Side-chain swaps in a minibinder against a bacterial glutathione peroxidase

The target is a bacterial glutathione peroxidase, a member of an enzyme family that reduces peroxides.

Target sequence: MNGAANIYDFTARDIDGKERSLSEYRGKLLLIVNTASQCGFTYQYKGLEELHRKYAAQGVEVLGFPSNQFGKQEPGDENEIKNFCSLTYDVTFPMFAKIDVNGPQAHPLYDYLTREKGGGLLGRKIKWNFTKFLIGRDGKVIGRYAPTAKPEELDAVIARKL

The binder is a 66-residue minibinder with two helices.

Starting sequence: GYEGLSEEEQKEVGKVLHGIMRFLFLEAEVNERILENSTDEKERIRATAALYALGFIQDYLMEEWP

Co-folded model of the target and the binder:
Amino acid sequence: MNGAANIYDFTARDIDGKERSLSEYRGKLLLIVNTASQCGFTYQYKGLEELHRKYAAQGVEVLGFPSNQFGKQEPGDENEIKNFCSLTYDVTFPMFAKIDVNGPQAHPLYDYLTREKGGGLLGRKIKWNFTKFLIGRDGKVIGRYAPTAKPEELDAVIARKL
Amino acid sequence: GYEGLSEEEQKEVGKVLHGIMRFLFLEAEVNERILENSTDEKERIRATAALYALGFIQDYLMEEWP
Repeated sequence: MNGAANIYDFTARDIDGKERSLSEYRGKLLLIVNTASQCGFTYQYKGLEELHRKYAAQGVEVLGFPSNQFGKQEPGDENEIKNFCSLTYDVTFPMFAKIDVNGPQAHPLYDYLTREKGGGLLGRKIKWNFTKFLIGRDGKVIGRYAPTAKPEELDAVIARKL
Repeated sequence: GYEGLSEEEQKEVGKVLHGIMRFLFLEAEVNERILENSTDEKERIRATAALYALGFIQDYLMEEWP
């Protein structure tokens, strides 16, 4: 959305197919992550769930957005993705429907995120699975983290923003 | 693309690509740290050039490969 001031103007389908307004998360600190089930970084679901469980009562949410754009590492449908996350990693944080995060069919949320935090000298595009964006309680993007930034390493950042 | 490759071969390509991308991210971290901490002008110029090149390579791999 051209001119969006925060993430609350966006909607996304959740993994069950229900359209959700991101304004549902107003006032919360958000960690938005593009995900995949067949990636060398997929083990990060464990750390993401740990952040969710540790901080949920203090107004923190993790939002997972599956994407098949990197190495075709998320080929399954939403049911397969949901079952994988639940059965393999006990994920309880919100998961969304599979989207594109780069290119002309990128979800508007990701167009907004990459415009707000463009990756500096590396360029604005999402580079791989498990790229993270930290969203302040006012819905504005305050940080972008490479796939190699583990969820455990973000704990201190989140703690300072409670 | 993956045309002409079996499903098993496609998974192996993904593992190789993951390794390449991980290396590029780690190299980017090294150069970003240089720009955060160094006052040596020549070192900073090399780090800036490295980050531009790494960003280009990362984008090329994601746009032209899959």

The site on the target is made mostly of loops. It includes the stretch from Phe70 to Gln73, the pair Leu121 and Leu122, the run from Lys125 to Trp128, and Pro147 and Thr148, while Phe41 comes from a helix. All structures and binding outcomes here are computed, and no experiment supports them. Each trial makes one swap in the parent, meaning the best design so far.

Q: Binder Tyr52, in the second helix, only grazes target Leu121. Does Y52R make the predicted association less stable?

A: No, the modelled association becomes more stable, and Y52R joins the parent. Arg52 rests against Leu121, and elsewhere binder Arg22 gains contact with target Phe41. Arginine's long, flexible stem may fit against the leucine more easily than a rigid ring.

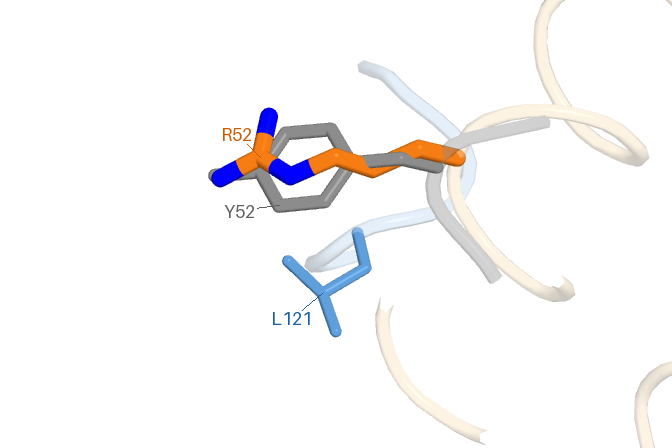
Y52R beside target Leu121, with the old side chain gray, the new one orange and the target in blue. These views use one predicted model apiece and draw its polar contacts as dashes; the text goes by what most predictions agree on, which may be fewer bonds.

Q: Binder Tyr2, in a loop, lies against target Gly71 and Lys72 and hydrogen-bonds to the Gly71 backbone. Is Y2T good or bad for predicted binding?

A: Neither: the prediction is about the same, and the parent stays. Thr2 hydrogen-bonds to Lys72, which may make up for the tyrosine's lost contacts.

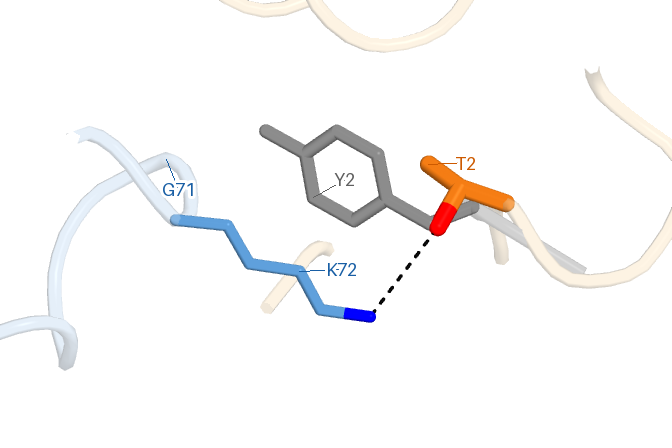
Y2T with target Gly71 and Lys72.

Q: Binder Leu17, in the first helix, sits against target Trp128. Does predicted binding rise after L17F?

A: No, it stays flat in the model, so Leu17 remains. Phe17 also meets Trp128, suggesting that either hydrophobic side chain serves. Binder Tyr2, Met21 and Glu63 lose their packing against target Lys72, Lys127 and Lys125 respectively, at no evident net cost.

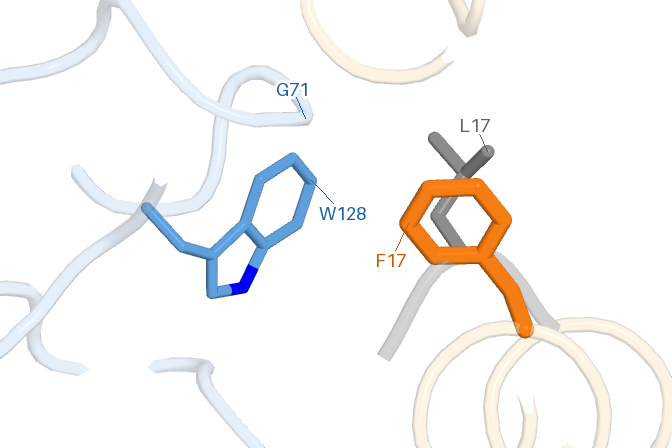
L17F with target Gly71 and Trp128.

Q: Binder Trp65, in the loop at the end of the chain, has no lasting contact with the target. True or false: relative to the parent, W65Y is expected to favor binding?

A: True, predicted binding improves, and W65Y is carried forward. Tyr65 only brushes target Gly71. Binder Met62 gains contact with target Ile126 and Lys127, while binder Glu63 loses its packing against target Lys125. The benefit may be indirect, with the smaller ring letting the nearby helix settle.

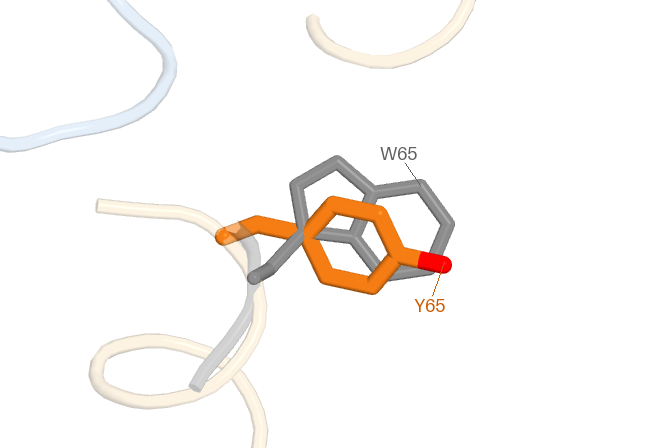
W65Y, with no target residue close enough to be drawn.

Q: Binder Met21, in the first helix, nestles against target Lys127 and Trp128. How would you characterise the predicted outcome of M21E?

A: Predicted binding is severely impaired, and the parent keeps Met21. The variant cannot be placed reliably on the target, so its contacts are unknown. Burying a carboxylate where a nonpolar side chain sat probably costs more than the nearby lysine can repay.

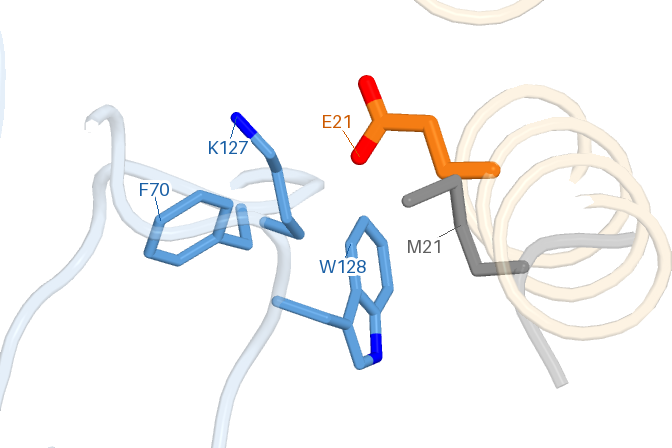
M21E with target Phe70, Lys127 and Trp128.

Q: Binder Glu63, in the second helix, forms a salt bridge with target Lys125. Does E63L make the modelled association less stable?

A: Yes, it is predicted to be less stable, and the swap is dropped. Leu63 finds no steady partner on the target. Binder His18 gains contact with target Trp128 and binder Glu29 hydrogen-bonds to target Thr148, but these apparently cannot replace the charge pair.

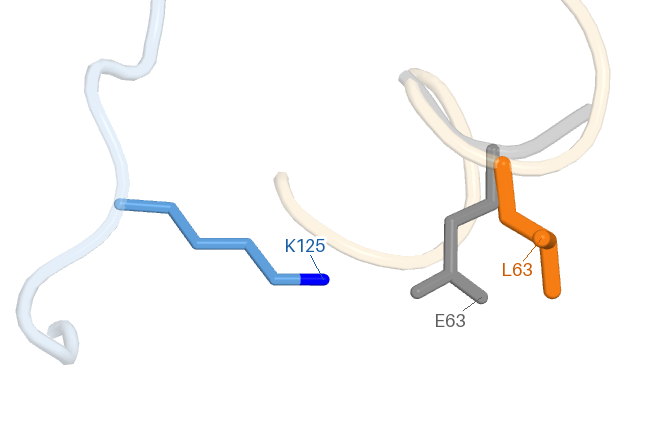
E63L with target Lys125.

Q: In the present parent, the binder's loop residue Tyr2 leans on target Lys72. Is Y2S good or bad for predicted binding?

A: Bad, the model says, and Tyr2 stays. Ser2 scarcely reaches Lys72. It probably gives up the ring's packing without the compensating hydrogen bond that threonine makes in an earlier parent.

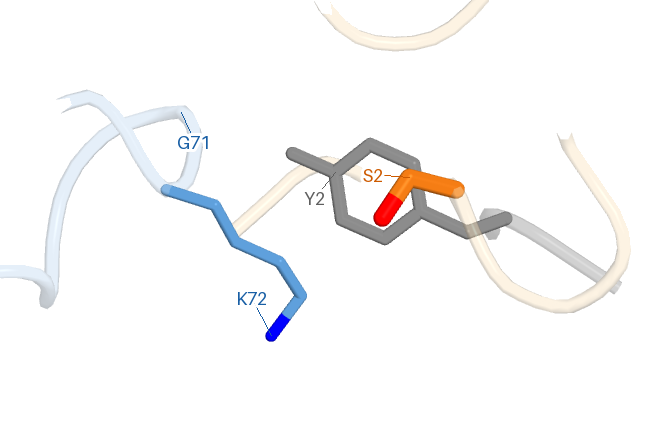
Y2S with target Gly71 and Lys72.

Q: Binder Asp59, in the second helix, makes a salt bridge with target Lys127. Does computed binding rise after D59T?

A: No, computed binding falls sharply, and the parent is unchanged. Thr59 only skims target Leu122, Lys125 and Lys127. Binder Met62 loses target Ile126 and Lys127 and meets target Asn102 instead. The salt bridge likely helps hold this part of the helix in position, and neutral threonine cannot form it.

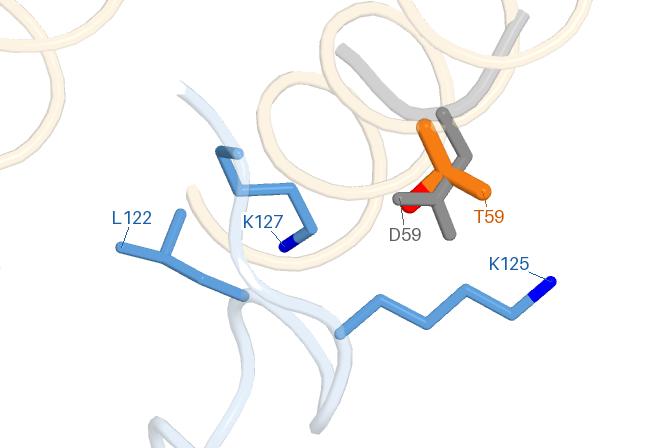
D59T with target Leu122, Lys125 and Lys127.

Q: Binder Arg52, in the second helix, rests against target Leu121. True or false: R52L would favor binding in the model?

A: False; predicted binding is essentially unaffected, and Arg52 stays. Leu52 contacts Leu121 too, which suggests that nonpolar packing matters more here than positive charge.

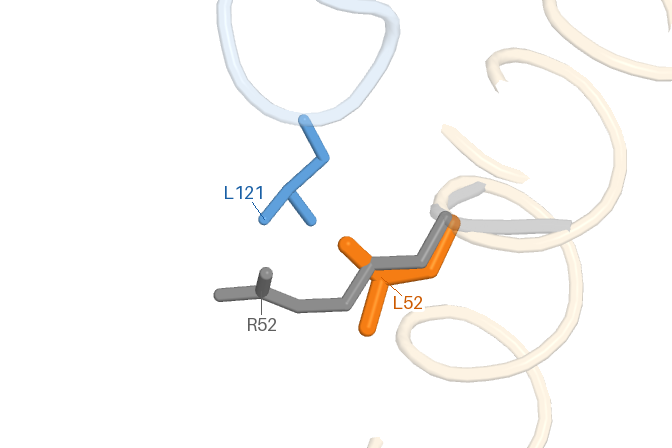
R52L with target Leu121.

Q: The binder's loop residue Tyr2 still lies against target Lys72. What is the predicted binding outcome of Y2Q?

A: Modelled binding is impaired, so the parent keeps Tyr2. Gln2 makes no persistent target contact. As with serine, losing hold of Lys72 is the likely cost, since tyrosine and threonine each engage it.

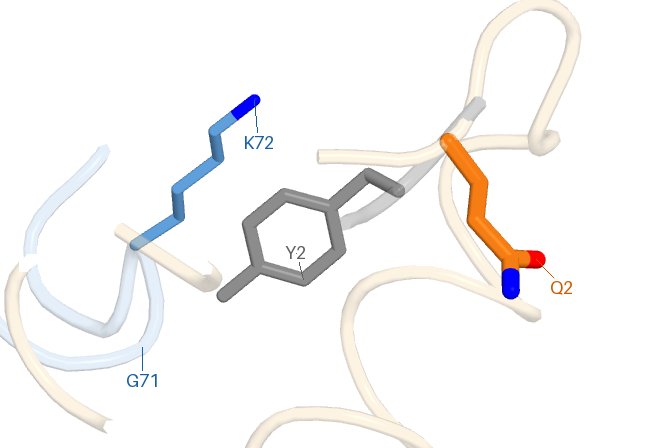
Y2Q with target Gly71 and Lys72.

Q: Binder Gly55, in the second helix, is in faint contact with target Leu122 and Lys127. Does G55E make the predicted complex less stable?

A: Yes, predicted stability drops, and Gly55 stays. Glu55 presses against target Leu121 and Leu122, while binder Met62 loses target Ile126. The added contact puts a charge beside nonpolar side chains, which is probably unfavorable, and the extra bulk may also nudge the helix.

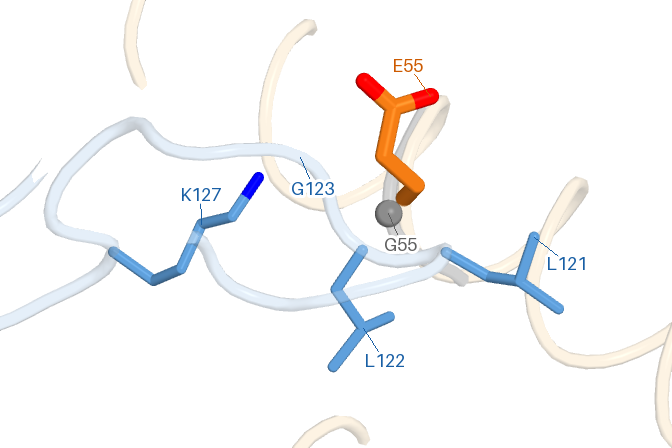
G55E with target Leu121, Leu122, Gly123 and Lys127.

Q: Binder Glu32, in the first helix, just reaches target Leu122. Is E32M good or bad for modelled binding?

A: Neither good nor bad in the prediction, so the swap is not kept. Met32 does settle against Leu122, a reasonable hydrophobic match. The contacts do not explain why this brings no gain.

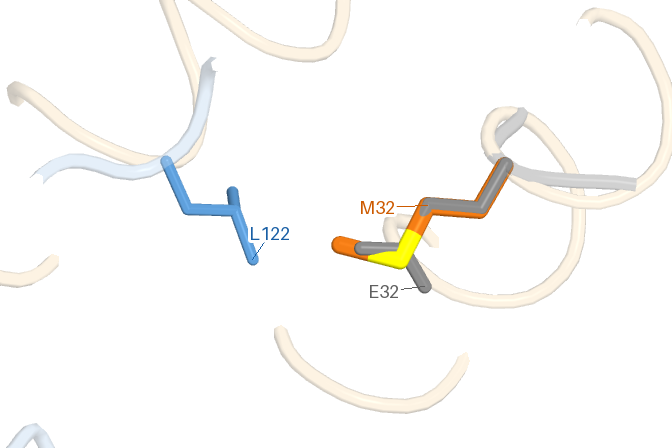
E32M with target Leu122.

Q: Binder Thr48, in the second helix, sits against target Leu121. Is binding expected to rise after T48H?

A: No, it is expected to stay flat, and Thr48 remains. His48 lies against the same leucine, so this position seems to tolerate different shapes that preserve the contact.

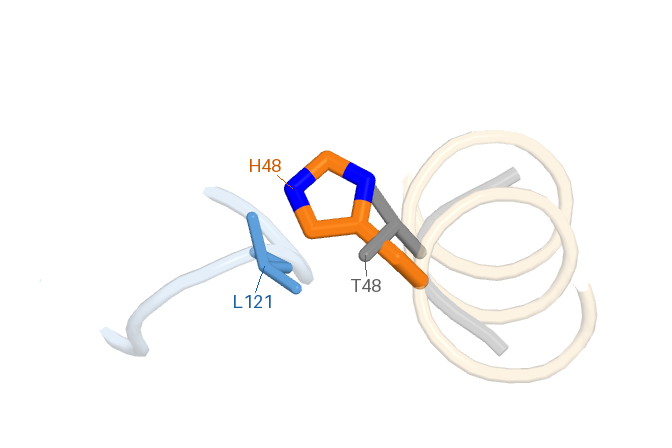
T48H with target Leu121.

Q: Binder Tyr65, in the end loop, brushes target Gly71. True or false: Y65F is predicted to favor binding over the parent?

A: False; computed binding is about the same, and Tyr65 stays. Phe65 brushes Gly71 just as lightly, so the tyrosine hydroxyl appears dispensable.

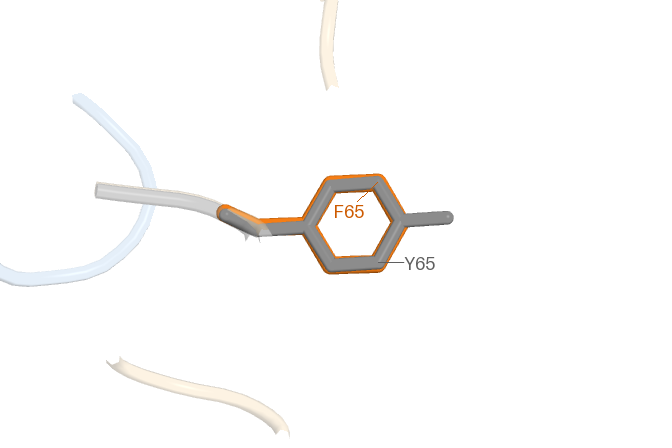
Y65F, with no target residue near enough to be shown.

Q: The same loop residue, binder Tyr65, has only that light contact with target Gly71. How would you characterise predicted binding after Y65A?

A: It is greatly impaired in the model, and the parent keeps Tyr65. Ala65 has no stable target contact, and binder Met62 loses target Ile126 and Lys127, the contacts it gains with W65Y. A single aromatic ring may support this end of the binder better than either tiny alanine or bulky tryptophan.

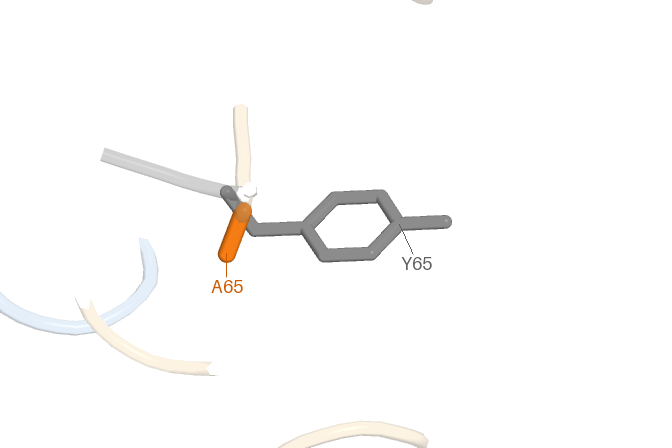
Y65A, with no target residue close enough to appear.

Q: Binder Asp59 pairs its charge with target Lys127 from within the second helix. Does D59P make the computed association less stable?

A: Yes, it is predicted to be far less stable, and Asp59 stays. No trustworthy bound arrangement emerges. Like threonine, proline removes the negative charge, and because it lacks a backbone amide hydrogen it probably disrupts the helix too.

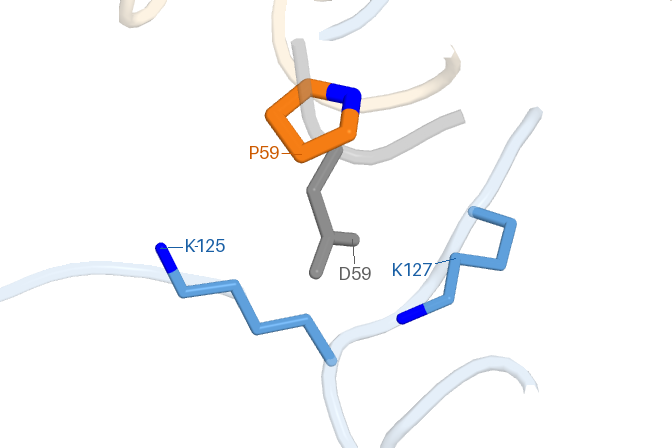
D59P with target Lys125 and Lys127.

Q: Binder Met62, in the second helix, lies among target Phe70, Lys125, Ile126 and Lys127. Is M62I good or bad for predicted binding?

A: Good: predicted binding improves, and M62I enters the parent. Ile62 keeps Phe70, Lys125 and Lys127 and trades Ile126 for target Trp128. Its branched, less flexible side chain may fit more snugly against the two aromatic residues.

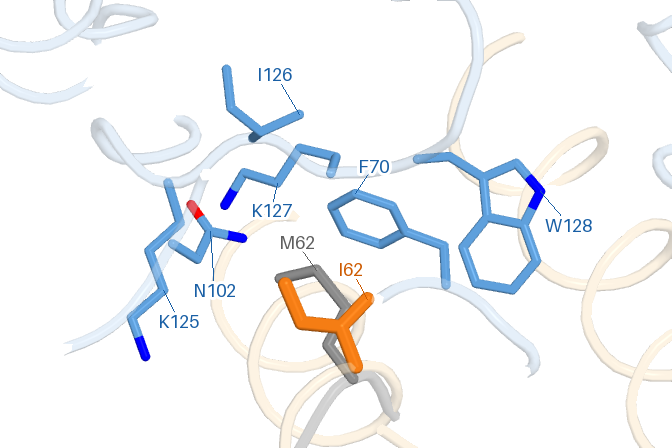
M62I with target Phe70, Asn102, Lys125, Ile126, Lys127 and Trp128.

The best design overall is Y52R/W65Y/M62I. It ranks far above the start in predicted binding, and its interface is modelled with confidence.

Final sequence: GYEGLSEEEQKEVGKVLHGIMRFLFLEAEVNERILENSTDEKERIRATAALRALGFIQDYLIEEYP

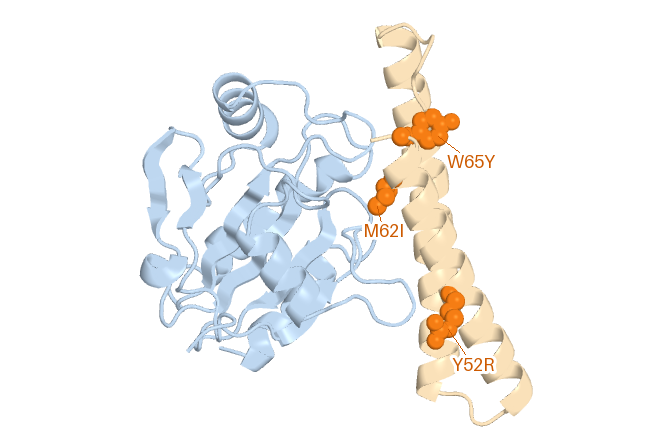
The whole final complex, with the target pale blue, the binder pale orange and the side chains that differ from the start as orange spheres.

The predictions favor a nonpolar center around target Trp128, formed by binder Leu17, Met21, Phe25 and Ile62. Position 17 accepts leucine or phenylalanine, and position 62 prefers isoleucine to methionine. Beside this center, they favor acidic side chains facing the target's lysines: binder Asp59 for Lys127 above all, and Glu63 for Lys125.

Target Leu121 and Leu122 are covered by binder Ala28, Leu51 and Arg52, and arginine or leucine serves equally at 52. The swaps at nearby binder positions 32 and 48 make little predicted difference. Binder His18 and Arg22 meet target Phe41, and binder Gly14 makes a backbone hydrogen bond to target Gln73, though these, like Phe25, Ala28 and Leu51, are untested by swaps. In the binder's loops, the predictions favor tyrosine or phenylalanine at 65, and at position 2 a residue that engages target Lys72, such as tyrosine or threonine.

The binder changes that the predictions disfavor are glutamate against nonpolar target surface at 21 or 55, loss of either salt bridge, proline at 59, serine or glutamine at 2, and tryptophan or especially alanine at 65, a position that matters even though it hardly meets the target.